Engineer: The target is an HTH-type transcriptional regulator: MKPPSEKSAGRRKSRPSFEPLQPHEIELADFFVRMAGILGVPRSVAEIYALLYVSSGPLDFDHIQGRLGISKGSVSQGLKFLRDHEMVLSVKEKGARRERWQPTPSLAASLVALLRSQVLPALEQAQPGLQRVLADAQQRGAQPEVIERLSRLNRWNSRALELAPLLLPPPGA

The starting minibinder is: SEDDEEEEFKLLFMFKFLANPEALERFSGSPEGTKKALEAHLAFAETALAKGSARPEALELMIEILKEELAEYD

Modelled complex:
Amino acid sequence: MKPPSEKSAGRRKSRPSFEPLQPHEIELADFFVRMAGILGVPRSVAEIYALLYVSSGPLDFDHIQGRLGISKGSVSQGLKFLRDHEMVLSVKEKGARRERWQPTPSLAASLVALLRSQVLPALEQAQPGLQRVLADAQQRGAQPEVIERLSRLNRWNSRALELAPLLLPPPGA
Amino acid sequence: SEDDEEEEFKLLFMFKFLANPEALERFSGSPEGTKKALEAHLAFAETALAKGSARPEALELMIEILKEELAEYD
């Protein structure tokens, strides 16, 4: 009589958190996944962040990988991205053998850093081209509806650039 | 304070969508959904200003922008 169940049972000792996520936690996780798609960052970055956000304590690399089922390279790259944007902190407790990860205490600071690095430059870089497209359309006598749409797009970009210094303070200010 | 940090997060969230209207439409799913989202942002911003925000100038400008955009839906 062989005991095959012992090998199977021993494999499943650890499981991720079983506490249900609160509605605002679910909404935030979905927001980060959607935002990553918009910003062109990998889905894995958003998934790693969401996992860390909803966990009761810091997680090590193997736990993150095991929970998400993604490659070690994706976990490594995602953690580097998150750390470079100040969205996560590494922690090393006395006696711990492995580095562990947790979200930074301030979601607002993390979002400021992400918007400043990804969104603000895109707005600044787009502005002269949007102005040229409108000016060219006006000069060639484009239809009034087209002129209005291009004017509106210019206004959106300009208003966002006006708002940016009020919400995204310079680094180290 | 937790209320100040929540306000800050919502303001930055609204900035992201104001800065990228295509993202707002994808998030809301339709022009009607976009209008409703803008209305909700306006209501939040007006309430936050009335309660005494740490960022009244940003809220005032955001309210102005939201009203301009909502006028295009009438």
């Amino acid at each position: 009589m062989k005991p095959p169940s012992e090998k199977s049972a021993g494999r499943r000792k650890s499981r991720p958190s079983f506490e249900p996520l609160q509605p605002h936690e679910i909404e935030l996780a979905d927001f980060f996944v959607r935002m990553a798609g918009i910003l062109g960052v990998p889905r894995s970055v958003a998934e790693i962040y969401a996992l860390l956000y909803v966990s009761s304590g810091p997680l090590d690399f193997d736990h993150i990988q095991g929970r998400l089922g993604i490659s070690k390279g994706s976990v490594s790259q995602g953690l580097k991205f998150l750390r470079d944007h100040e969205m996560v902190l590494s922690v090393k407790e006395k006696g711990a053998r492995r580095e562990r990860w947790q979200p930074t205490p301030s979601l607002a600071a993390s979002l400021v850093a992400l918007l400043r690095s990804q969104v603000l430059p895109a707005l600044e870089q787009a502005q002269p081209g949007l102005q040229r497209v409108l000016a060219d359309a006006q000069q060639r006598g484009a239809q009034p509806e087209v002129i209005e749409r291009l004017s509106r797009l210019n206004r959106w970009n300009s208003r966002a650039l006006e708002l940016a210094p009020l919400l995204l303070p310079p680094p180290g200010a | 304070s937790e209320d100040d940090e929540e306000e800050e997060f919502k303001l930055l969230f609204m900035f992201k969508f104001l800065a990228n209207p295509e993202a707002l439409e994808r998030f809301s799913g339709s022009p009607e959904g976009t209008k409703k989202a803008l209305e909700a942002h306006l209501a939040f911003a007006e309430t936050a200003l009335a309660k005494g925000s740490a960022r009244p100038e940003a809220l005032e400008l955001m309210i102005e922008i939201l009203k301009e955009e909502l006028a295009e839906y009438d």

Analyst: All structures and binding effects here are computed, not measured, and may be mistaken.

Engineer: True or false: Leu18Ile/Lys51Arg/Met62Thr, in binder helices 1, 3 and 4, would boost affinity.

Analyst: The starting binder has no reliable placement on the target, so its contacts are unknown. False; predicted affinity stays about level. This variant cannot be placed either, and the start remains our reference, the design to beat.

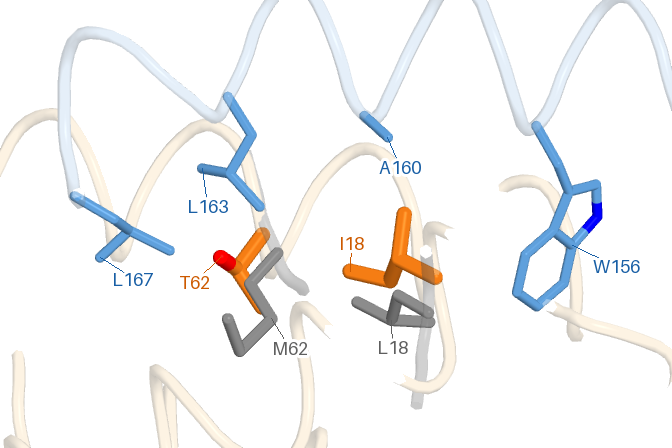
Leu18Ile/Met62Thr with target Trp156, Ala160, Leu163 and Leu167, showing old side chains in gray, new ones in orange and target residues in blue. Each close-up shows one of several predicted models, with close polar atoms joined by dashes; the text counts only contacts that most of the models share.

Engineer: Characterise the effect of Phe15Ile/Ala19Lys/Phe27Gln, in helices 1 and 2.

Analyst: Unfavourable: predicted binding suffers. Losing two aromatic rings may remove useful hydrophobic surface, but there is no dependable pose to confirm that.

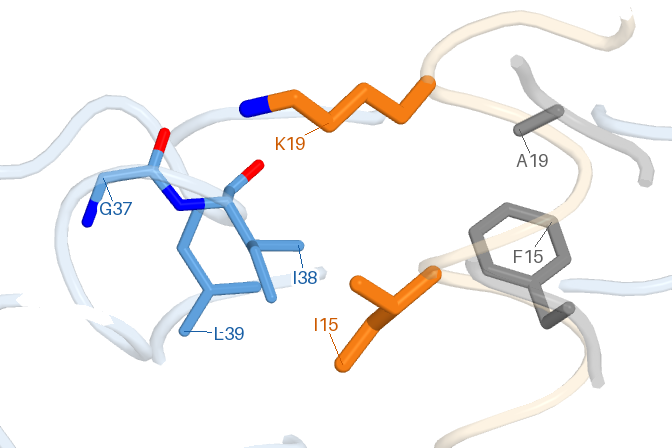
Phe15Ile/Ala19Lys with target Gly37, Ile38 and Leu39, the old binder overlaid on the new pose.

Engineer: Should I expect Phe13Met/Arg55Leu/Glu68Ala, in helix 1, a loop and helix 4, to leave binding intact or change it?

Analyst: Change it, for the worse, the prediction says. Two charged side chains disappear, but with the placement still uncertain, the cause is unclear.

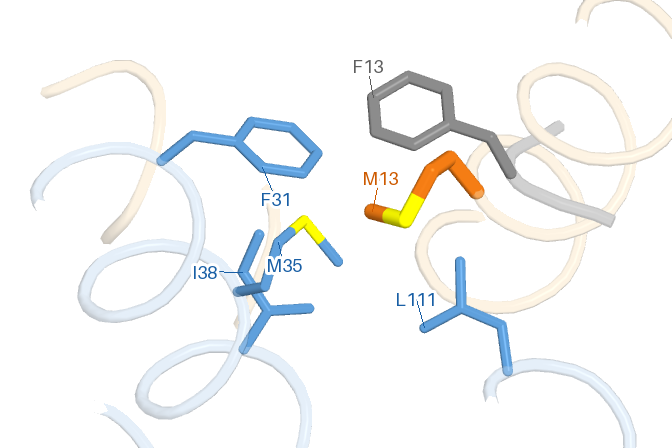
Phe13Met with target Phe31, Met35, Ile38 and Leu111.

Engineer: Should I prioritize Leu12Ala/Lys16Tyr/Glu64Arg, in helices 1 and 4?

Analyst: No particular reason; predicted binding is essentially unchanged, so the reference stays. A defined pose does emerge. Binder Ala12 meets target Leu111, and binder Arg64 forms a salt bridge with target Glu162. The new tyrosine lies against target Met35, Ile38, Leu39, Leu115 and Val119, hydrogen-bonding to the Ile38 backbone. Plausible contacts need not mean improvement.

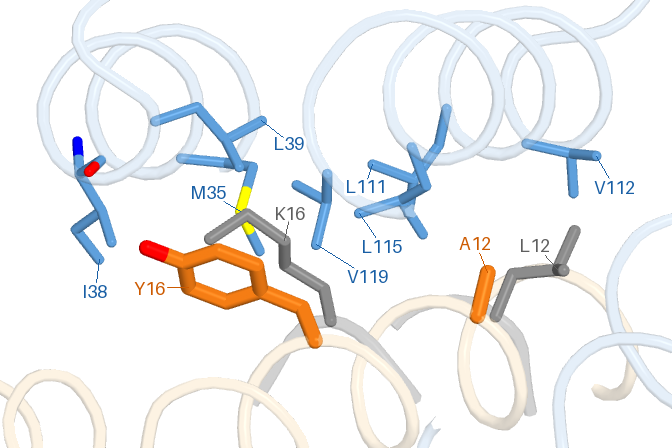
Leu12Ala/Lys16Tyr with target Met35, Ile38, Leu111, Leu115 and Val119.

Engineer: True or false: Leu12Tyr/Pro21Gln/Met62Tyr, in helices 1, 2 and 4, would raise affinity.

Analyst: False; predicted affinity goes down. The bulky tyrosines may be hard to accommodate, though the pose is too uncertain to tell.

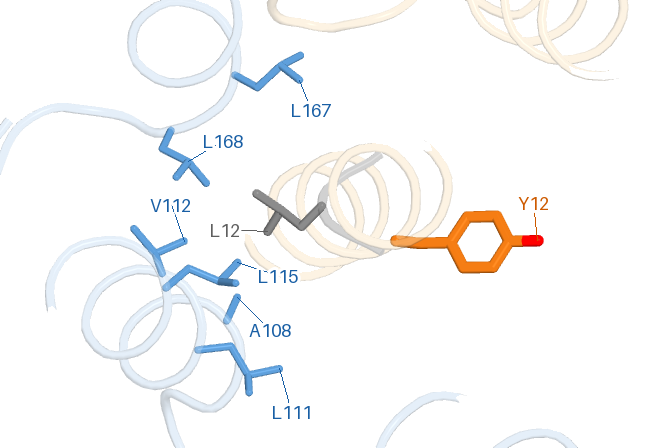
Leu12Tyr with target Ala108, Leu111, Val112 and Leu115.

Engineer: How would you characterise Leu12Phe/Phe17Tyr/Glu72Asp, in helices 1 and 4?

Analyst: Unfavourable: modelled binding suffers, with no trustworthy pose. Both variants with a ring at binder position 12 lose ground, suggesting limited room, although each carries other mutations.

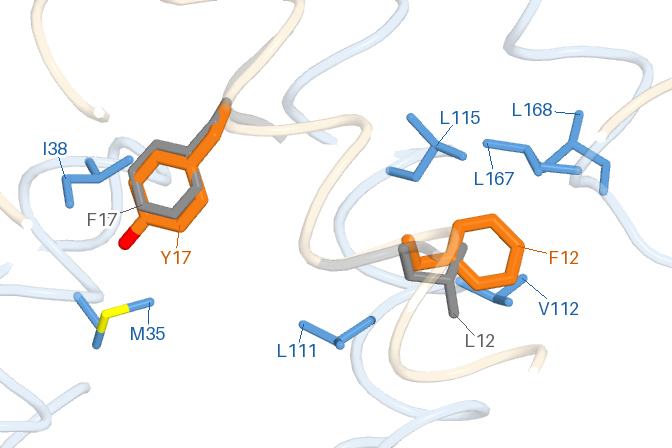
Leu12Phe/Phe17Tyr with target Met35, Ile38, Leu111 and Leu115.

Engineer: Would Glu8Arg/Leu11Lys, both in helix 1, leave binding intact or change it?

Analyst: Predicted binding changes for the worse. Contacts remain unresolved; the added positive charge or the lost leucine could be responsible.

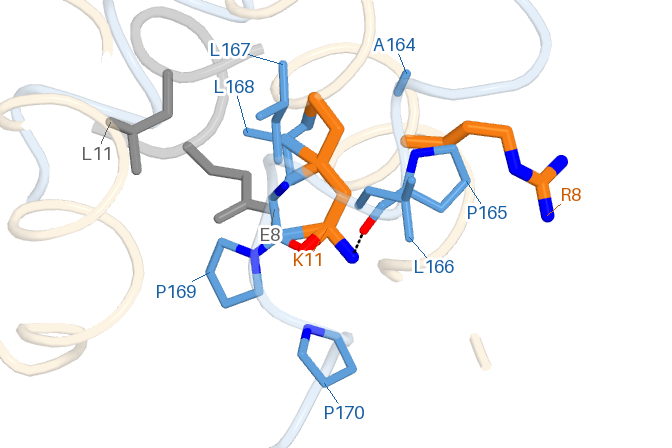
Glu8Arg/Leu11Lys with target Ala164 through Pro170, the old binder overlaid on the new pose.

Engineer: Does Leu12Ala/Leu18Ile/Glu64Arg, in helices 1 and 4, deserve priority?

Analyst: Yes; predicted binding rises, and this becomes the reference. Binder Ala12 meets target Leu111, the isoleucine nestles against target Trp156, Arg159, Ala160 and Leu163, and the arginine makes no lasting contact. Each mutation also appears in an earlier neutral variant, so the combination seems to matter. Perhaps a small alanine and a β-branched isoleucine together seat helix 1 better.

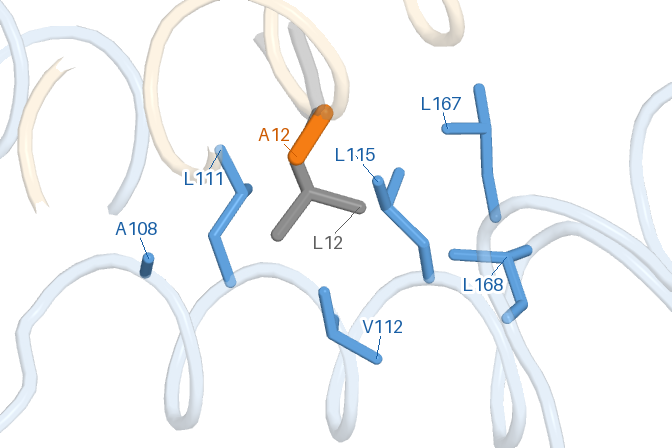
Leu12Ala with target Ala108, Leu111, Val112 and Leu115.

Engineer: True or false: adding Ala19Phe/Ile65Asp would boost affinity.

Analyst: Binder Ala19 in helix 1 touches target Leu123, and binder Ile65 in helix 4 rests against target Arg159. False; predicted affinity drops sharply, and the defined pose is lost. Phenylalanine may crowd a tight spot, while aspartate, despite complementing arginine's charge, gives up nonpolar packing.

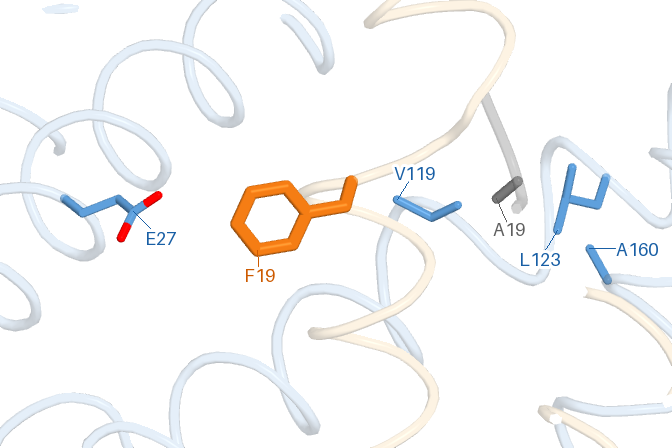
Ala19Phe with target Val119, Leu123 and Ala160, the variant overlaid on the earlier pose.

Engineer: Characterise the effect of Glu5Asp/Phe13Met/His41Met.

Analyst: In helix 1, the glutamate hydrogen-bonds to target Ser106 and the backbone of Leu107 and Ala108, while the phenylalanine grazes target Leu111. The histidine, in helix 3, has no stable target contact. Favourable: predicted binding improves, giving a new reference. Binder Asp5 keeps only the bond to target Ser106, binder Met13 fits against target Met35 and Leu111, and binder Met41 stays unengaged. Binder Phe15 loses its contact with target Leu115. Flexible Met13 may suit its hydrophobic surroundings better than a ring, but its contribution is not isolated.

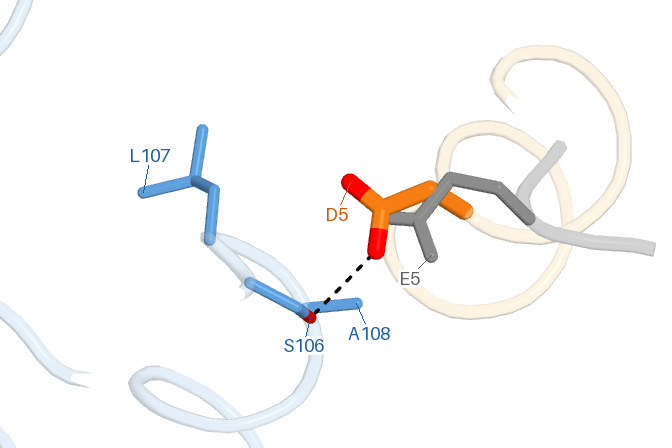
Glu5Asp with target Ser106, Leu107 and Ala108.

Engineer: Should I expect Asp5Glu/Ala12Leu/Ile18Leu to preserve binding or change it?

Analyst: These helix 1 residues currently touch target Ser106, Leu111 and the Trp156 to Leu163 patch, respectively. Expect a change for the worse. The glutamate regains its backbone bonds and binder Leu12 reaches target Ala108, Leu111, Val112 and Leu115, but binder Leu18 retains only target Trp156. Extra bulk at position 12 may shift the helix, or leucine may fit position 18 less well.

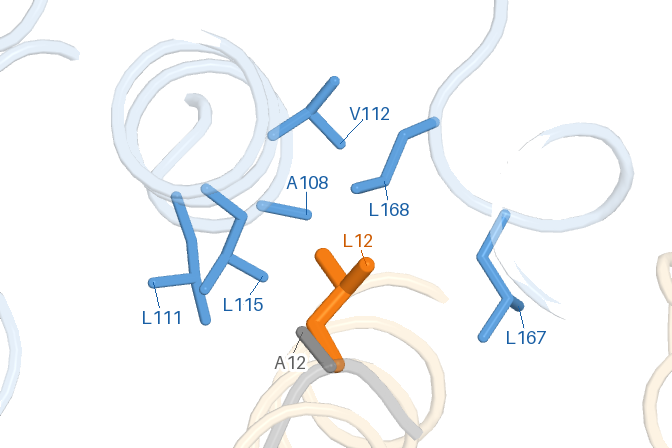
Ala12Leu with target Ala108, Leu111, Val112 and Leu115.

Engineer: Should I prioritize Glu25Arg/Leu61Ala?

Analyst: Binder Glu25 in helix 2 brushes target Arg152; binder Leu61 in helix 4 lies against target Glu162 and Leu163. No, deprioritize it; predicted binding falls steeply, and the placement becomes unreliable. Repulsion between arginines and lost leucine packing are both plausible causes.

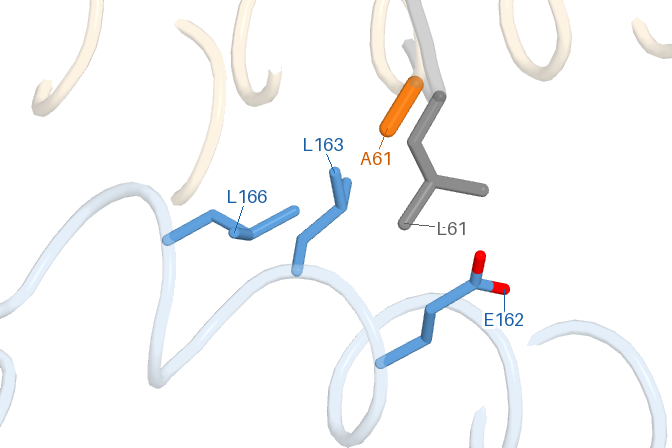
Leu61Ala with target Glu162, Leu163 and Leu166.

Engineer: True or false: Lys16Ala/Ala45Asn would increase affinity.

Analyst: The helix 1 lysine lies against target Leu39, Leu115 and Val119; the helix 3 alanine has no regular target partner. True, predicted affinity goes up greatly, and this becomes the reference. Binder Ala16 only skims target Ile38 and Leu115, yet binder Phe15, Ala23 and Leu61 gain contacts with target Leu115, Ile38 and Leu166, respectively. Removing a long, charged side chain from a hydrophobic patch probably lets the binder settle closer. Binder Asn45 remains unengaged, though it could contribute indirectly.

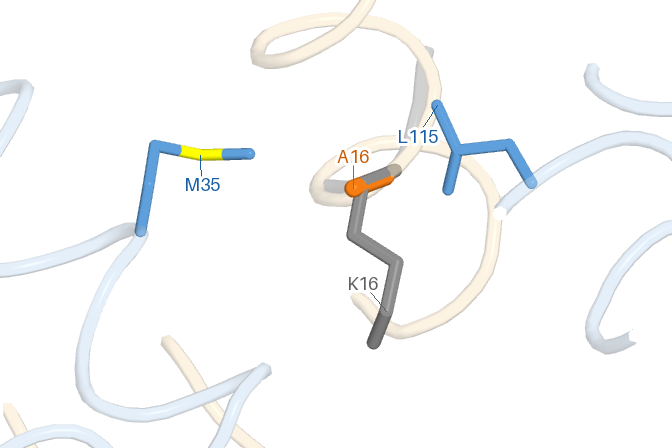
Lys16Ala with target Met35 and Leu115, the old binder overlaid on the new pose.

Engineer: How would you characterise Asp5Glu/Phe27Ala?

Analyst: The aspartate now lightly contacts target Ser106, Leu107 and Ala108, and the helix 2 phenylalanine grazes target Arg34 and Ile38. Neutral: predicted binding is about the same, and the reference stands. Glutamate hydrogen-bonds to target Ser106 and the neighbouring backbone, while alanine makes no persistent contact. This hints that the Asp5Glu/Ala12Leu/Ile18Leu setback stems from position 12 or 18, although opposing effects could cancel here.

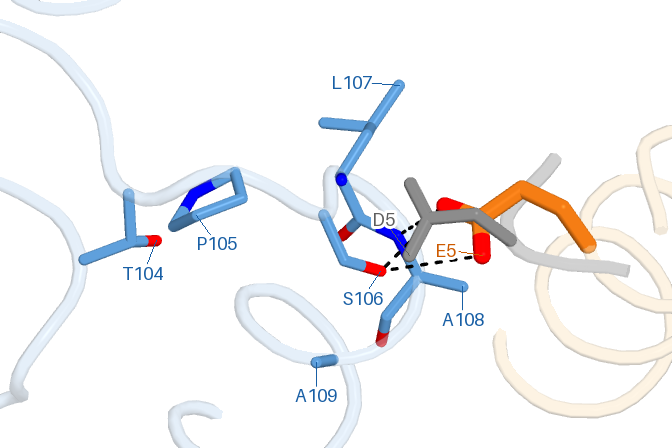
Asp5Glu with target Ser106, Leu107 and Ala108.

Engineer: Would Pro21Ala/Leu61Phe leave binding intact or change it?

Analyst: The helix 2 proline rests on target Trp156, and the leucine on target Glu162, Leu163 and Leu166. Predicted binding changes greatly for the worse. Alanine still meets the tryptophan, but phenylalanine trades target Leu166 for Arg159. Binder Ile65 loses target Leu163, and binder Glu69 loses its salt bridge to target Arg152. The ring may displace helix 4, though losing proline could also matter.

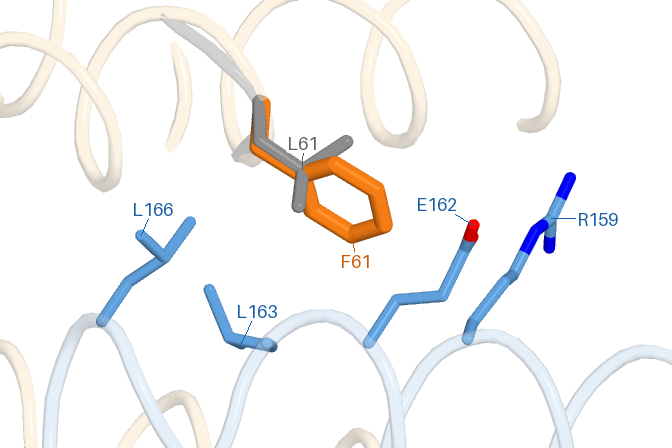
Leu61Phe with target Arg159, Glu162, Leu163 and Leu166, the old binder overlaid on the new pose.

Engineer: Is Glu8Leu/Phe27Glu/Lys51Arg one to prioritize?

Analyst: Binder Glu8 brushes target Ala108, binder Phe27 skims target Arg34 and Ile38, and binder Lys51 is unengaged. No particular reason; expected binding hardly changes, so the reference holds. Leucine contacts target Ala108 and Val112, while the other two find no consistent partner. Binder Arg55 loses its hydrogen bond to the backbone of target Leu166, perhaps offsetting the added packing.

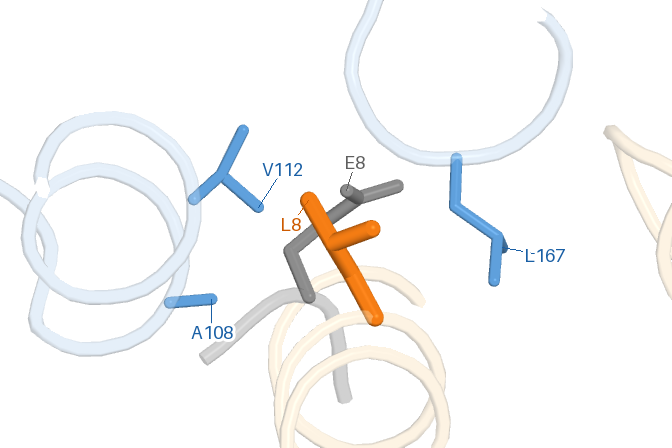
Glu8Leu with target Ala108, Val112 and Leu167.

Engineer: True or false: Ala23Leu/Ala40His/Met62Val would boost affinity.

Analyst: Binder Ala23 in helix 2 meets target Ile38, binder Met62 meets target Leu163, and binder Ala40 in helix 3 lacks a lasting contact. False; predicted affinity falls a long way. Leucine and valine keep the same partners and histidine gains none, but binder Ala58 loses target Leu167. These contacts hardly explain so large a drop; altered side-chain shapes may disturb the fit.

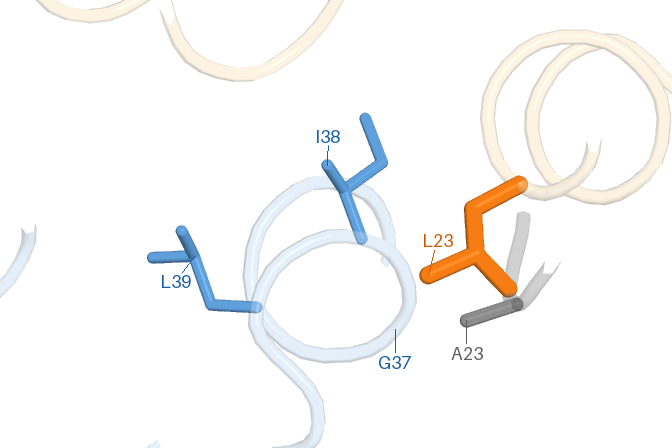
Ala23Leu with target Gly37, Ile38 and Leu39.

Engineer: Characterise the effect of Asn20Phe/Phe27Ser.

Analyst: Both residues lightly touch target Ile38, and the phenylalanine also grazes target Arg34. Strongly unfavourable: predicted binding suffers, and no reliable pose remains. Binder position 27 accepts alanine and glutamate in neutral variants, so suspicion falls on losing Asn20, which may shape the loop between helices 1 and 2.

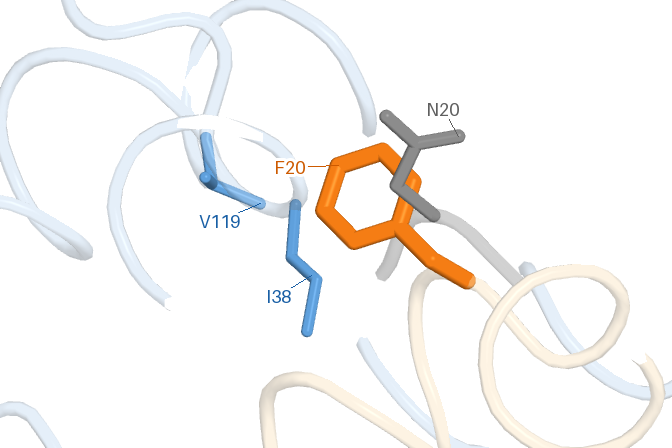
Asn20Phe with target Ile38 and Val119.

Engineer: Which design comes out best overall?

Analyst: The one carrying Glu5Asp/Leu12Ala/Phe13Met/Lys16Ala/Leu18Ile/His41Met/Ala45Asn/Glu64Arg. It has a confidently modelled interface and far better predicted binding than the start: SEDDDEEEFKLAMMFAFIANPEALERFSGSPEGTKKALEAMLAFNETALAKGSARPEALELMIRILKEELAEYD

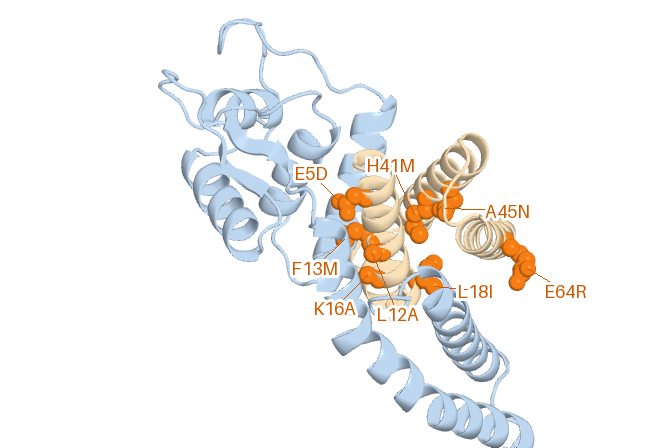
The final complex, with the target pale blue, the binder pale orange and side chains that differ from the start as orange spheres.

Engineer: What does this target want from a binder?

Analyst: The predictions favor a closely fitted hydrophobic face. On binder helix 1, Phe9 and Met13 cover target Leu111, Phe15 reaches target Leu115, Leu163 and Leu167, and Ile18 spans the patch from target Trp156 to Leu163. Among these, small alanines are favored at binder positions 12, 16 and 19.

On helix 4, they favor medium-sized nonpolar side chains, with binder Leu61, Met62 and Ile65 around target Leu163. Acidic residues border them: binder Glu25, Glu68 and Glu69 form salt bridges with the target's Arg152 and Arg159 pair. Binder Asn20 and Pro21 look worth keeping, while positions 5, 27 and 51 appear more tolerant.

The predictions disfavor bulk at binder positions 12, 19 and 23, charge at 16 or 65, arginine at 25, and either alanine or phenylalanine at 61. Because the mutations come in groups, each of these preferences is an inference.